# Designing a minibinder against a pentapeptide repeat protein

The target, a pentapeptide repeat-containing protein from Acidiphilium: MTLADVMAAMNDRRAISGEILRSIDWGDAVCEDAHFIDCQFPDTDFGAADFTGARFERCQFARCGFARTVLRDAGFEECRFTVPGDPPVGSRFAFADLRNARFRRCDWHRCGQ

The starting binder, 67 residues long: PRKLTDQEIIDALSRLLKSEMVDFILDNSHRLTEEQKEVLNRYLSEVEEDASEEEKRALLRRHFAEA

Predicted structure:
Amino acid sequence: MTLADVMAAMNDRRAISGEILRSIDWGDAVCEDAHFIDCQFPDTDFGAADFTGARFERCQFARCGFARTVLRDAGFEECRFTVPGDPPVGSRFAFADLRNARFRRCDWHRCGQ
Amino acid sequence: PRKLTDQEIIDALSRLLKSEMVDFILDNSHRLTEEQKEVLNRYLSEVEEDASEEEKRALLRRHFAEA
Repeated sequence: MTLADVMAAMNDRRAISGEILRSIDWGDAVCEDAHFIDCQFPDTDFGAADFTGARFERCQFARCGFARTVLRDAGFEECRFTVPGDPPVGSRFAFADLRNARFRRCDWHRCGQ
Repeated sequence: PRKLTDQEIIDALSRLLKSEMVDFILDNSHRLTEEQKEVLNRYLSEVEEDASEEEKRALLRRHFAEA
């Protein structure tokens, strides 16, 4: 699935379901109100992409970067955020815009020992 | 390392921006109980990005007291 496929789904107001979203260059893509269900985001840099109002349901974020990512009004429901155990490198939210972001029943997991 | 107490969590998070709070939770997940993680999920959904340190402490205390 490419970024163009994601954008097409959003234009059609379709949820993106059951995908492993590898190798997408999110850059500063505008993904407002995007809906991801049962998706996996391995080793993903979301960059300055705009996910205002996006919904992530039962998604997994392994070793992701959200630096300066816009997550205003985004919802994370039953998501898992995983970091490596040692050394601890993982999902980073530094400078993300999390205004009104919601987190319901999320799992904050550190892998390893 | 030993589990963090509720007070240690309150002290740490009250000084942080929301994005830094999420990173704190990720970095210290092995030091948090499951009950503490549930409290923090509720707190993160309510805390305002521009909340003062005092406002963050009060909200954290409320959620931990309700747990």

The site is a patch of strands and loops near the target's C-terminus. It combines aromatic side chains (Phe81, Phe93, Phe103, Trp108), arginines (Arg92, Arg99, Arg110) and backbone groups available for hydrogen bonding. The binder meets it with its second and third helices and the loops that follow them.

All structures and outcomes here come from computation, with no experimental measurement. Each variant is compared with its parent, the best design up to that point.

## K18R

What happens when binder Lys18, in helix 2, becomes arginine? The variant is less likely to bind, by the model. Lys18 rests against the target's Leu98 and hydrogen bonds to the backbone of Leu98 and Ala101, whereas the arginine variant cannot be placed reliably. Since the charge is unchanged, the site may prefer lysine's compact tip to a broad guanidinium group. Lys18 stays.

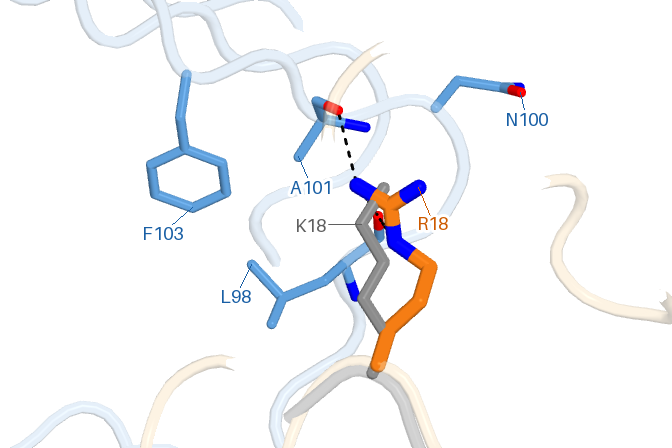
K18R near target Leu98, Asn100, Ala101 and Phe103, with the old side chain gray, the new one orange and the target's residues blue. The close-ups each come from a single predicted structure, whose polar contacts are dashed; the text counts only contacts that most of the models share.

## D27Y, H30D and E49V

How does the binder fare with D27Y in helix 2 and the loop substitutions H30D and E49V? Together they are predicted to be advantageous, and this variant becomes the parent.

Asp27 forms a salt bridge with the target's Arg92. Tyr27 trades it for a hydrogen bond to the same arginine, lays its ring against Val83, Pro88 and Arg92, and reaches the backbone of Gly90 with another hydrogen bond. Its own backbone stays bonded to Arg110. Asp30 adds a salt bridge to Arg110, which His30 simply leans on, and Val49 touches Arg99 as Glu49 does. Binder Asp23 also gains contact with Ser91. Broader coverage and a new charge pair could both help, but the credit cannot be divided.

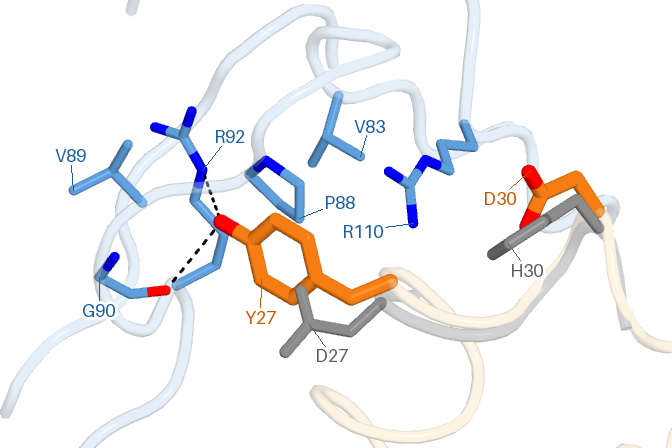
D27Y and H30D with target Val83, Pro88, Gly90, Arg92 and Arg110.

## L26F

What does phenylalanine do in place of binder Leu26, in helix 2? It is expected to reduce affinity sharply. Leu26 nestles among the target's Phe81, Val83, Arg92 and Trp108, and with Phe26 the model finds no convincing complex. Both side chains are hydrophobic, so the likely problem is shape: a rigid ring may not fit where leucine does. The parent keeps Leu26.

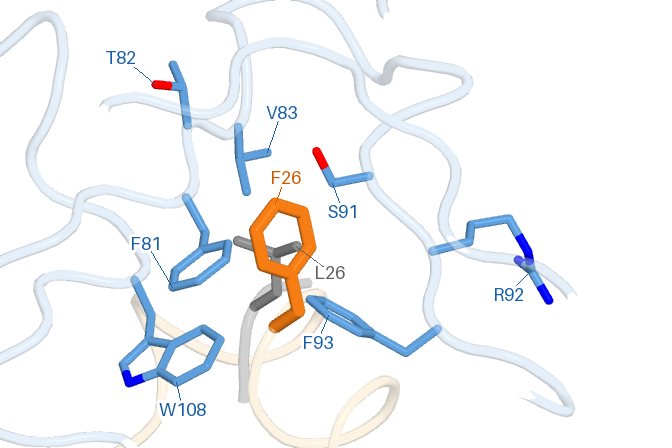
L26F among target Phe81, Val83, Arg92, Phe93 and Trp108.

## K18P

And if binder position 18 takes proline? The substitution is predicted to be severely damaging and is dropped. The parent's lysine touches the target's Leu98 and bonds to the Ala101 backbone, while the variant has no dependable binding mode. Proline cannot donate that hydrogen bond and may also distort helix 2. Along with the arginine result, this suggests a need for lysine's particular reach and shape.

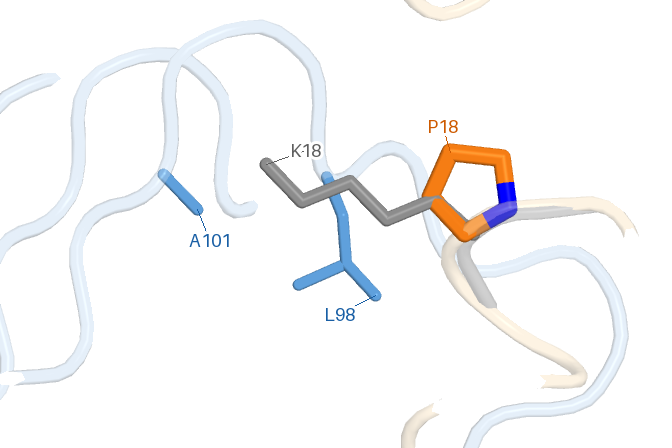
K18P beside target Leu98 and Ala101.

## K37Y

How does tyrosine compare with binder Lys37, in helix 3? By the model, this variant is far less likely to bind. Lys37 only grazes the target's Trp108, yet replacing it leaves the complex without a trustworthy structure. So light a contact does not explain so large an effect, and the lysine stays.

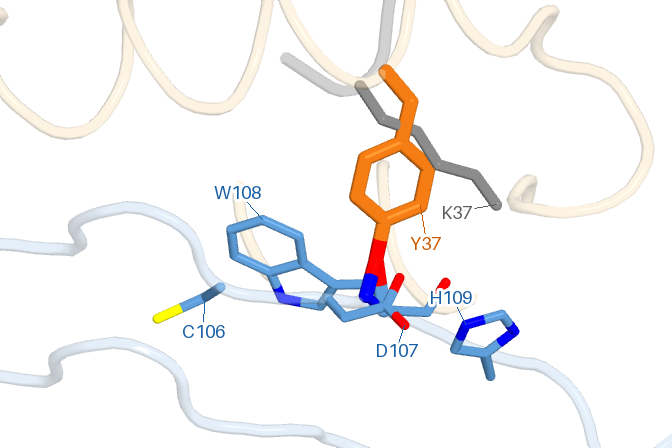
K37Y near target Cys106, Asp107, Trp108 and His109.

## Y27F, D30A and N41P

What follows from combining Y27F in helix 2, D30A in the next loop and N41P in helix 3? The set is expected to reduce affinity greatly and is not kept. No reliable complex emerges, but each substitution removes a polar group the parent uses. Phe27 lacks the hydroxyl that can bond to the target's Gly90 and Arg92, and Ala30 cannot form a salt bridge with Arg110. Pro41 gives up asparagine's hydrogen bonds to Trp108 and the Cys106 backbone, and may kink the helix. Any of these could contribute.

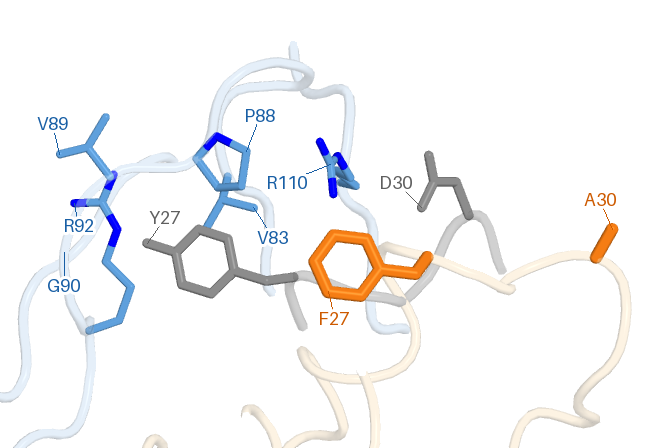
Y27F and D30A, with the variant laid onto the parent's pose, near target Val83, Gly90, Arg92 and Arg110.

## L44E

What is the effect of glutamate at binder position 44, in helix 3? The model predicts it to be highly damaging. Leu44 sits against the target's Phe103 and Trp108, and the glutamate variant cannot be docked with confidence. Pressing a carboxylate against these rings would probably strip away its water without offering a compensating charge. Leucine remains.

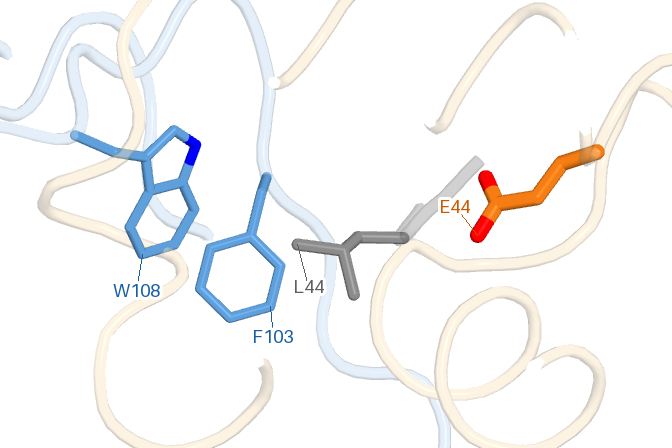
L44E facing target Phe103 and Trp108.

## D23V

How does valine serve in place of binder Asp23, in helix 2? It is expected to reduce affinity, so the parent stands. Asp23 touches the target's Ser91 and Phe93, and hydrogen bonds to Ser91 and to the backbone of Arg92 and Phe93. Val23 contacts Phe93 and Ala94 but makes none of those bonds, and binder Asp30 also loses its close fit against Arg110. This target loop appears to value a hydrogen bond acceptor above extra hydrophobic surface.

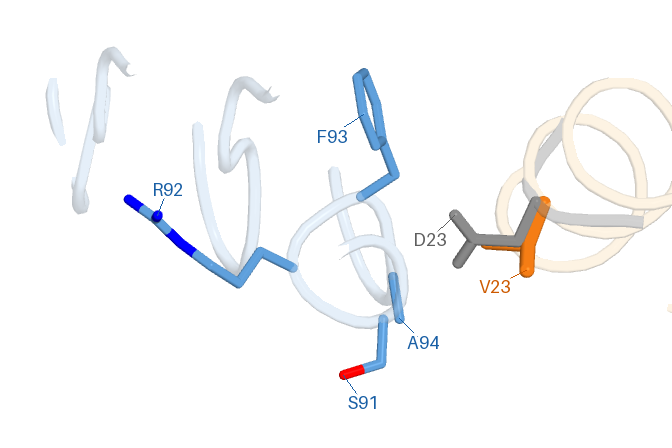
D23V alongside target Ser91, Arg92, Phe93 and Ala94.

## L26I, K37Y and N41S

What comes of L26I in helix 2 together with K37Y and N41S in helix 3? The variant is much less likely to bind, by the model, and is set aside. Its position on the target is uncertain. Isoleucine branches closer to the backbone than Leu26 and may fit differently against the target's Phe81 and Val83, while serine may be too short for Asn41's bonds to Cys106 and Trp108. However, K37Y alone is already predicted to be very damaging, so the other substitutions cannot be judged here.

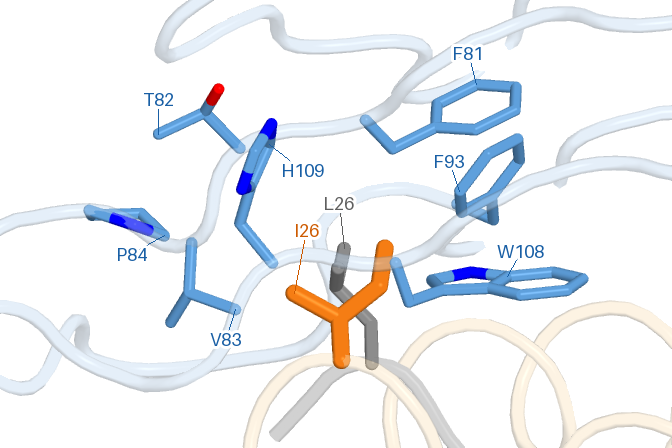
L26I with target Phe81, Val83, Phe93 and Trp108.

## V22A

What happens when binder Val22, in helix 2, shrinks to alanine? The substitution is expected to enhance affinity substantially, and the variant becomes the new parent. Valine and alanine both touch the target's Phe93 and Trp108, so the contacts alone do not account for the gain. The smaller side chain may let the helix settle more comfortably against these rings. Alanine also favors helical structure more than the β-branched valine does.

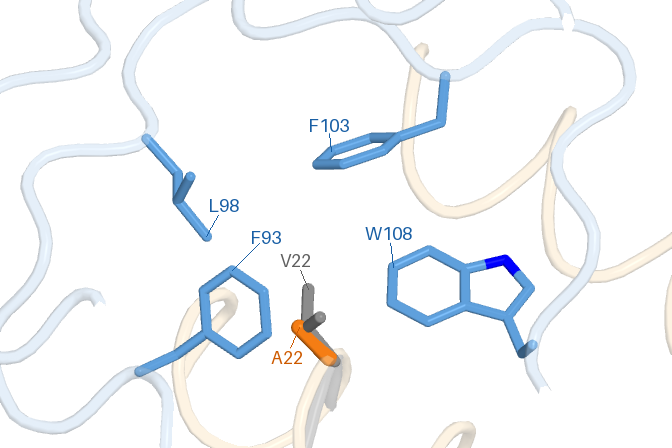
V22A near target Phe93, Leu98, Phe103 and Trp108.

## S19Y, L26F and L44I

How do S19Y and L26F in helix 2 work alongside L44I in helix 3? The combination is predicted to be strongly damaging, and the parent is retained. The model cannot settle on a complex. Tyr19 adds bulk where serine meets the target's Phe93, Phe26 again puts a ring into leucine's place by Phe81 and Val83, and Ile44 reshapes the surface facing Phe103 and Trp108. Given its earlier result alone, L26F could explain the loss, leaving the other effects unknown.

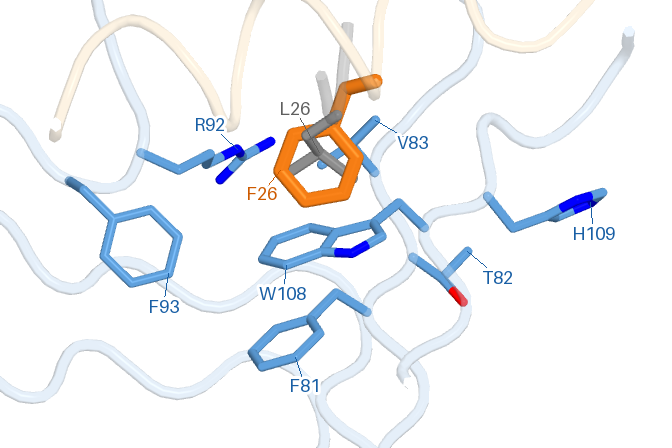
L26F among target Phe81, Thr82, Val83, Arg92 and Trp108.

## N41D

What does aspartate do in place of binder Asn41, in helix 3? By the model, it makes binding far less likely. Asn41 lies against the target's Cys106 and hydrogen bonds to its backbone and to Trp108, while the aspartate variant yields no credible arrangement. The two side chains are nearly the same shape, but aspartate is charged and lacks the amide NH₂. That donor probably matters, and the proline and serine tried earlier lack an amide side chain too. Asn41 stays.

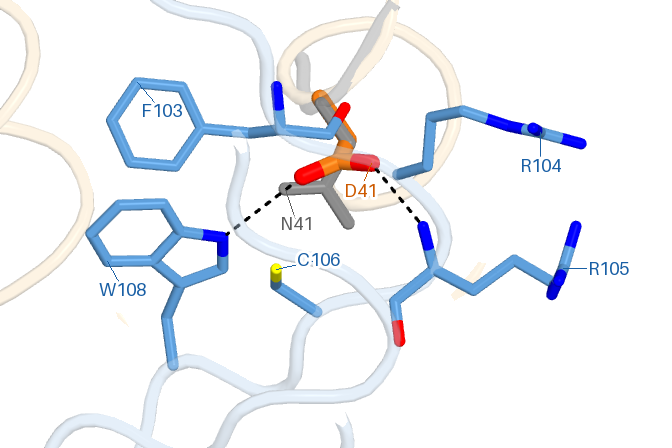
N41D near target Phe103, Arg105, Cys106 and Trp108.

## Y27S, S29W and S45D

What about Y27S in helix 2, S29W in the following loop and S45D in helix 3? A steep drop in affinity is expected, so none is carried forward. The variant has no well-defined placement. Ser27 removes the ring covering the target's Val83, Pro88 and Arg92. Trp29 is very large for a spot where serine tucks against Trp108 and His109 and bonds to the Arg110 backbone. Asp45 brings a charge to where serine touches Arg102 and bonds to the Phe103 backbone. Their separate effects are unresolved.

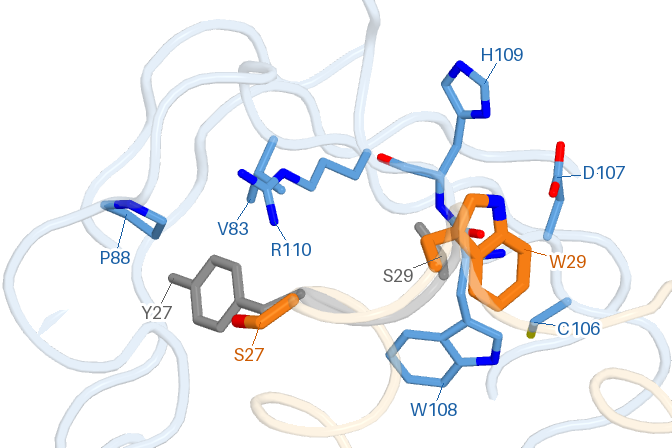
Y27S and S29W, with the variant laid onto the parent's pose, near target Val83, Pro88, Trp108, His109 and Arg110.

## S19I, D23T and Y27E

How does helix 2 respond to S19I, D23T and Y27E together? They are predicted to be very damaging, and the parent is unchanged. Without a reliable complex, only the parent's contacts offer clues. Ile19 is bulkier than the serine beside the target's Phe93, and Thr23 lacks the carboxylate that bonds to the loop from Ser91 to Phe93. Glu27 could in principle pair with Arg92, but it sacrifices the ring against Val83 and Pro88. No single cause can be picked out.

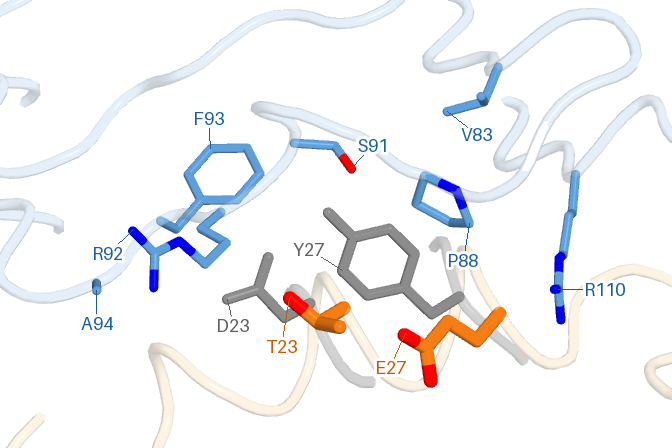
Y27E and D23T with target Val83, Pro88, Ser91, Arg92 and Phe93.

## S29M

What is the result of methionine at binder loop position 29? The model rates this variant much less likely to bind, and it is not adopted. Ser29 fits against the target's Trp108 and His109 and bonds to the Arg110 backbone, whereas the methionine variant cannot be positioned with any certainty. Like the tryptophan tried here, methionine is larger and has no hydroxyl, which suggests that the spot suits a small polar residue.

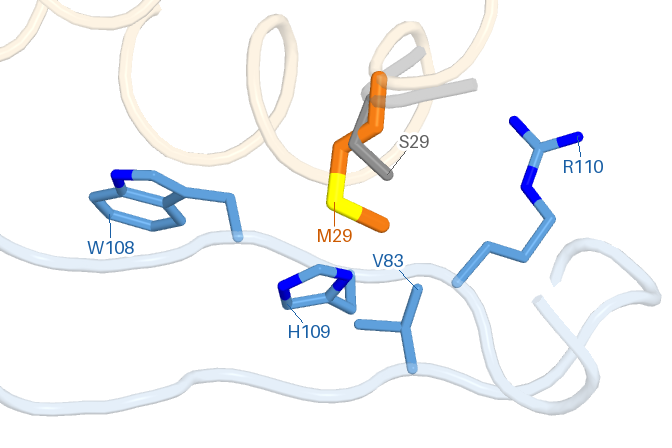
S29M near target Val83, Trp108, His109 and Arg110.

## E38Q

What changes when binder Glu38, in helix 3, becomes glutamine? The substitution is predicted to be advantageous and is kept. Glu38 has no consistent contact with the target, and Gln38 only brushes Arg105 and Cys106, while binder Tyr27 loses its contact with Pro88. These shifts do little to explain the gain. Removing a negative charge in the vicinity of the target's Asp107 might help, but that is conjecture.

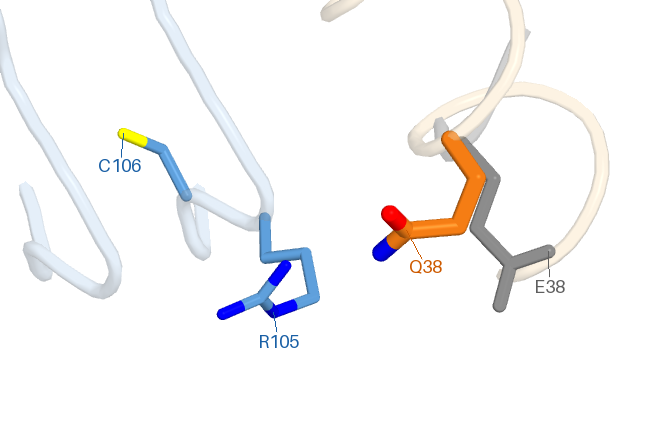
E38Q beside target Arg105 and Cys106.

## The resulting design

The best design overall carries V22A, D27Y, H30D, E38Q and E49V. It has a confidently modelled interface and is predicted to be far more likely to bind than the starting design.

Its sequence: PRKLTDQEIIDALSRLLKSEMADFILYNSDRLTEEQKQVLNRYLSEVEVDASEEEKRALLRRHFAEA

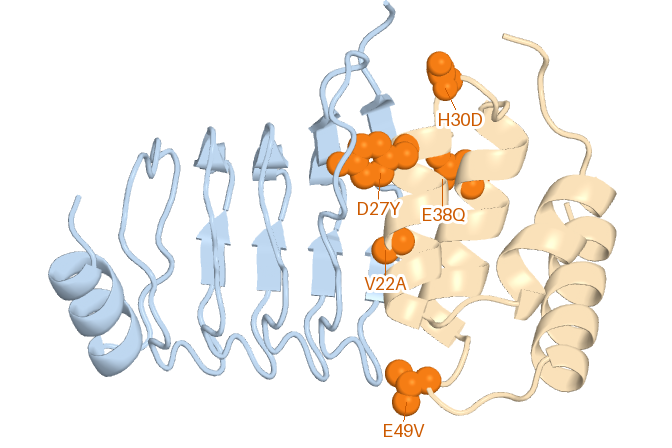
The final complex, with the target pale blue, the binder pale orange and the side chains that differ from the start as orange spheres.

## What this target wants from a binder

The predictions favor a closely fitted hydrophobic center. Binder Leu26 meets the target's Phe81, Val83 and Trp108, Ile25 also touches Trp108, and Leu44 covers Phe103 and Trp108. Beside Phe93, position 22 does much better as alanine than as valine.

Around this center, the model prefers side chains that hydrogen bond to the target's backbone: Lys18 to Leu98 and Ala101, Asp23 to Arg92 and Phe93, Ser29 to Trp108 and Arg110, and Asn41 to Cys106. Lys37 bonds to the Trp108 backbone in the final model, and Ser45 to that of Phe103. Tyr27 offers both a ring and a hydroxyl near Val83 and Arg92, though its advantage is seen only together with Asp30 and Val49. At the edge, glutamine is favored over glutamate at position 38.

The predictions argue against extra bulk at binder positions 26 and 29, tyrosine at 37, negative charge at 41 or 44, valine at 23, and arginine or proline at 18. Even K18R and N41D, conservative on paper, are predicted to be damaging, so exact shape and hydrogen bonding ability appear to count for more here than general chemical resemblance.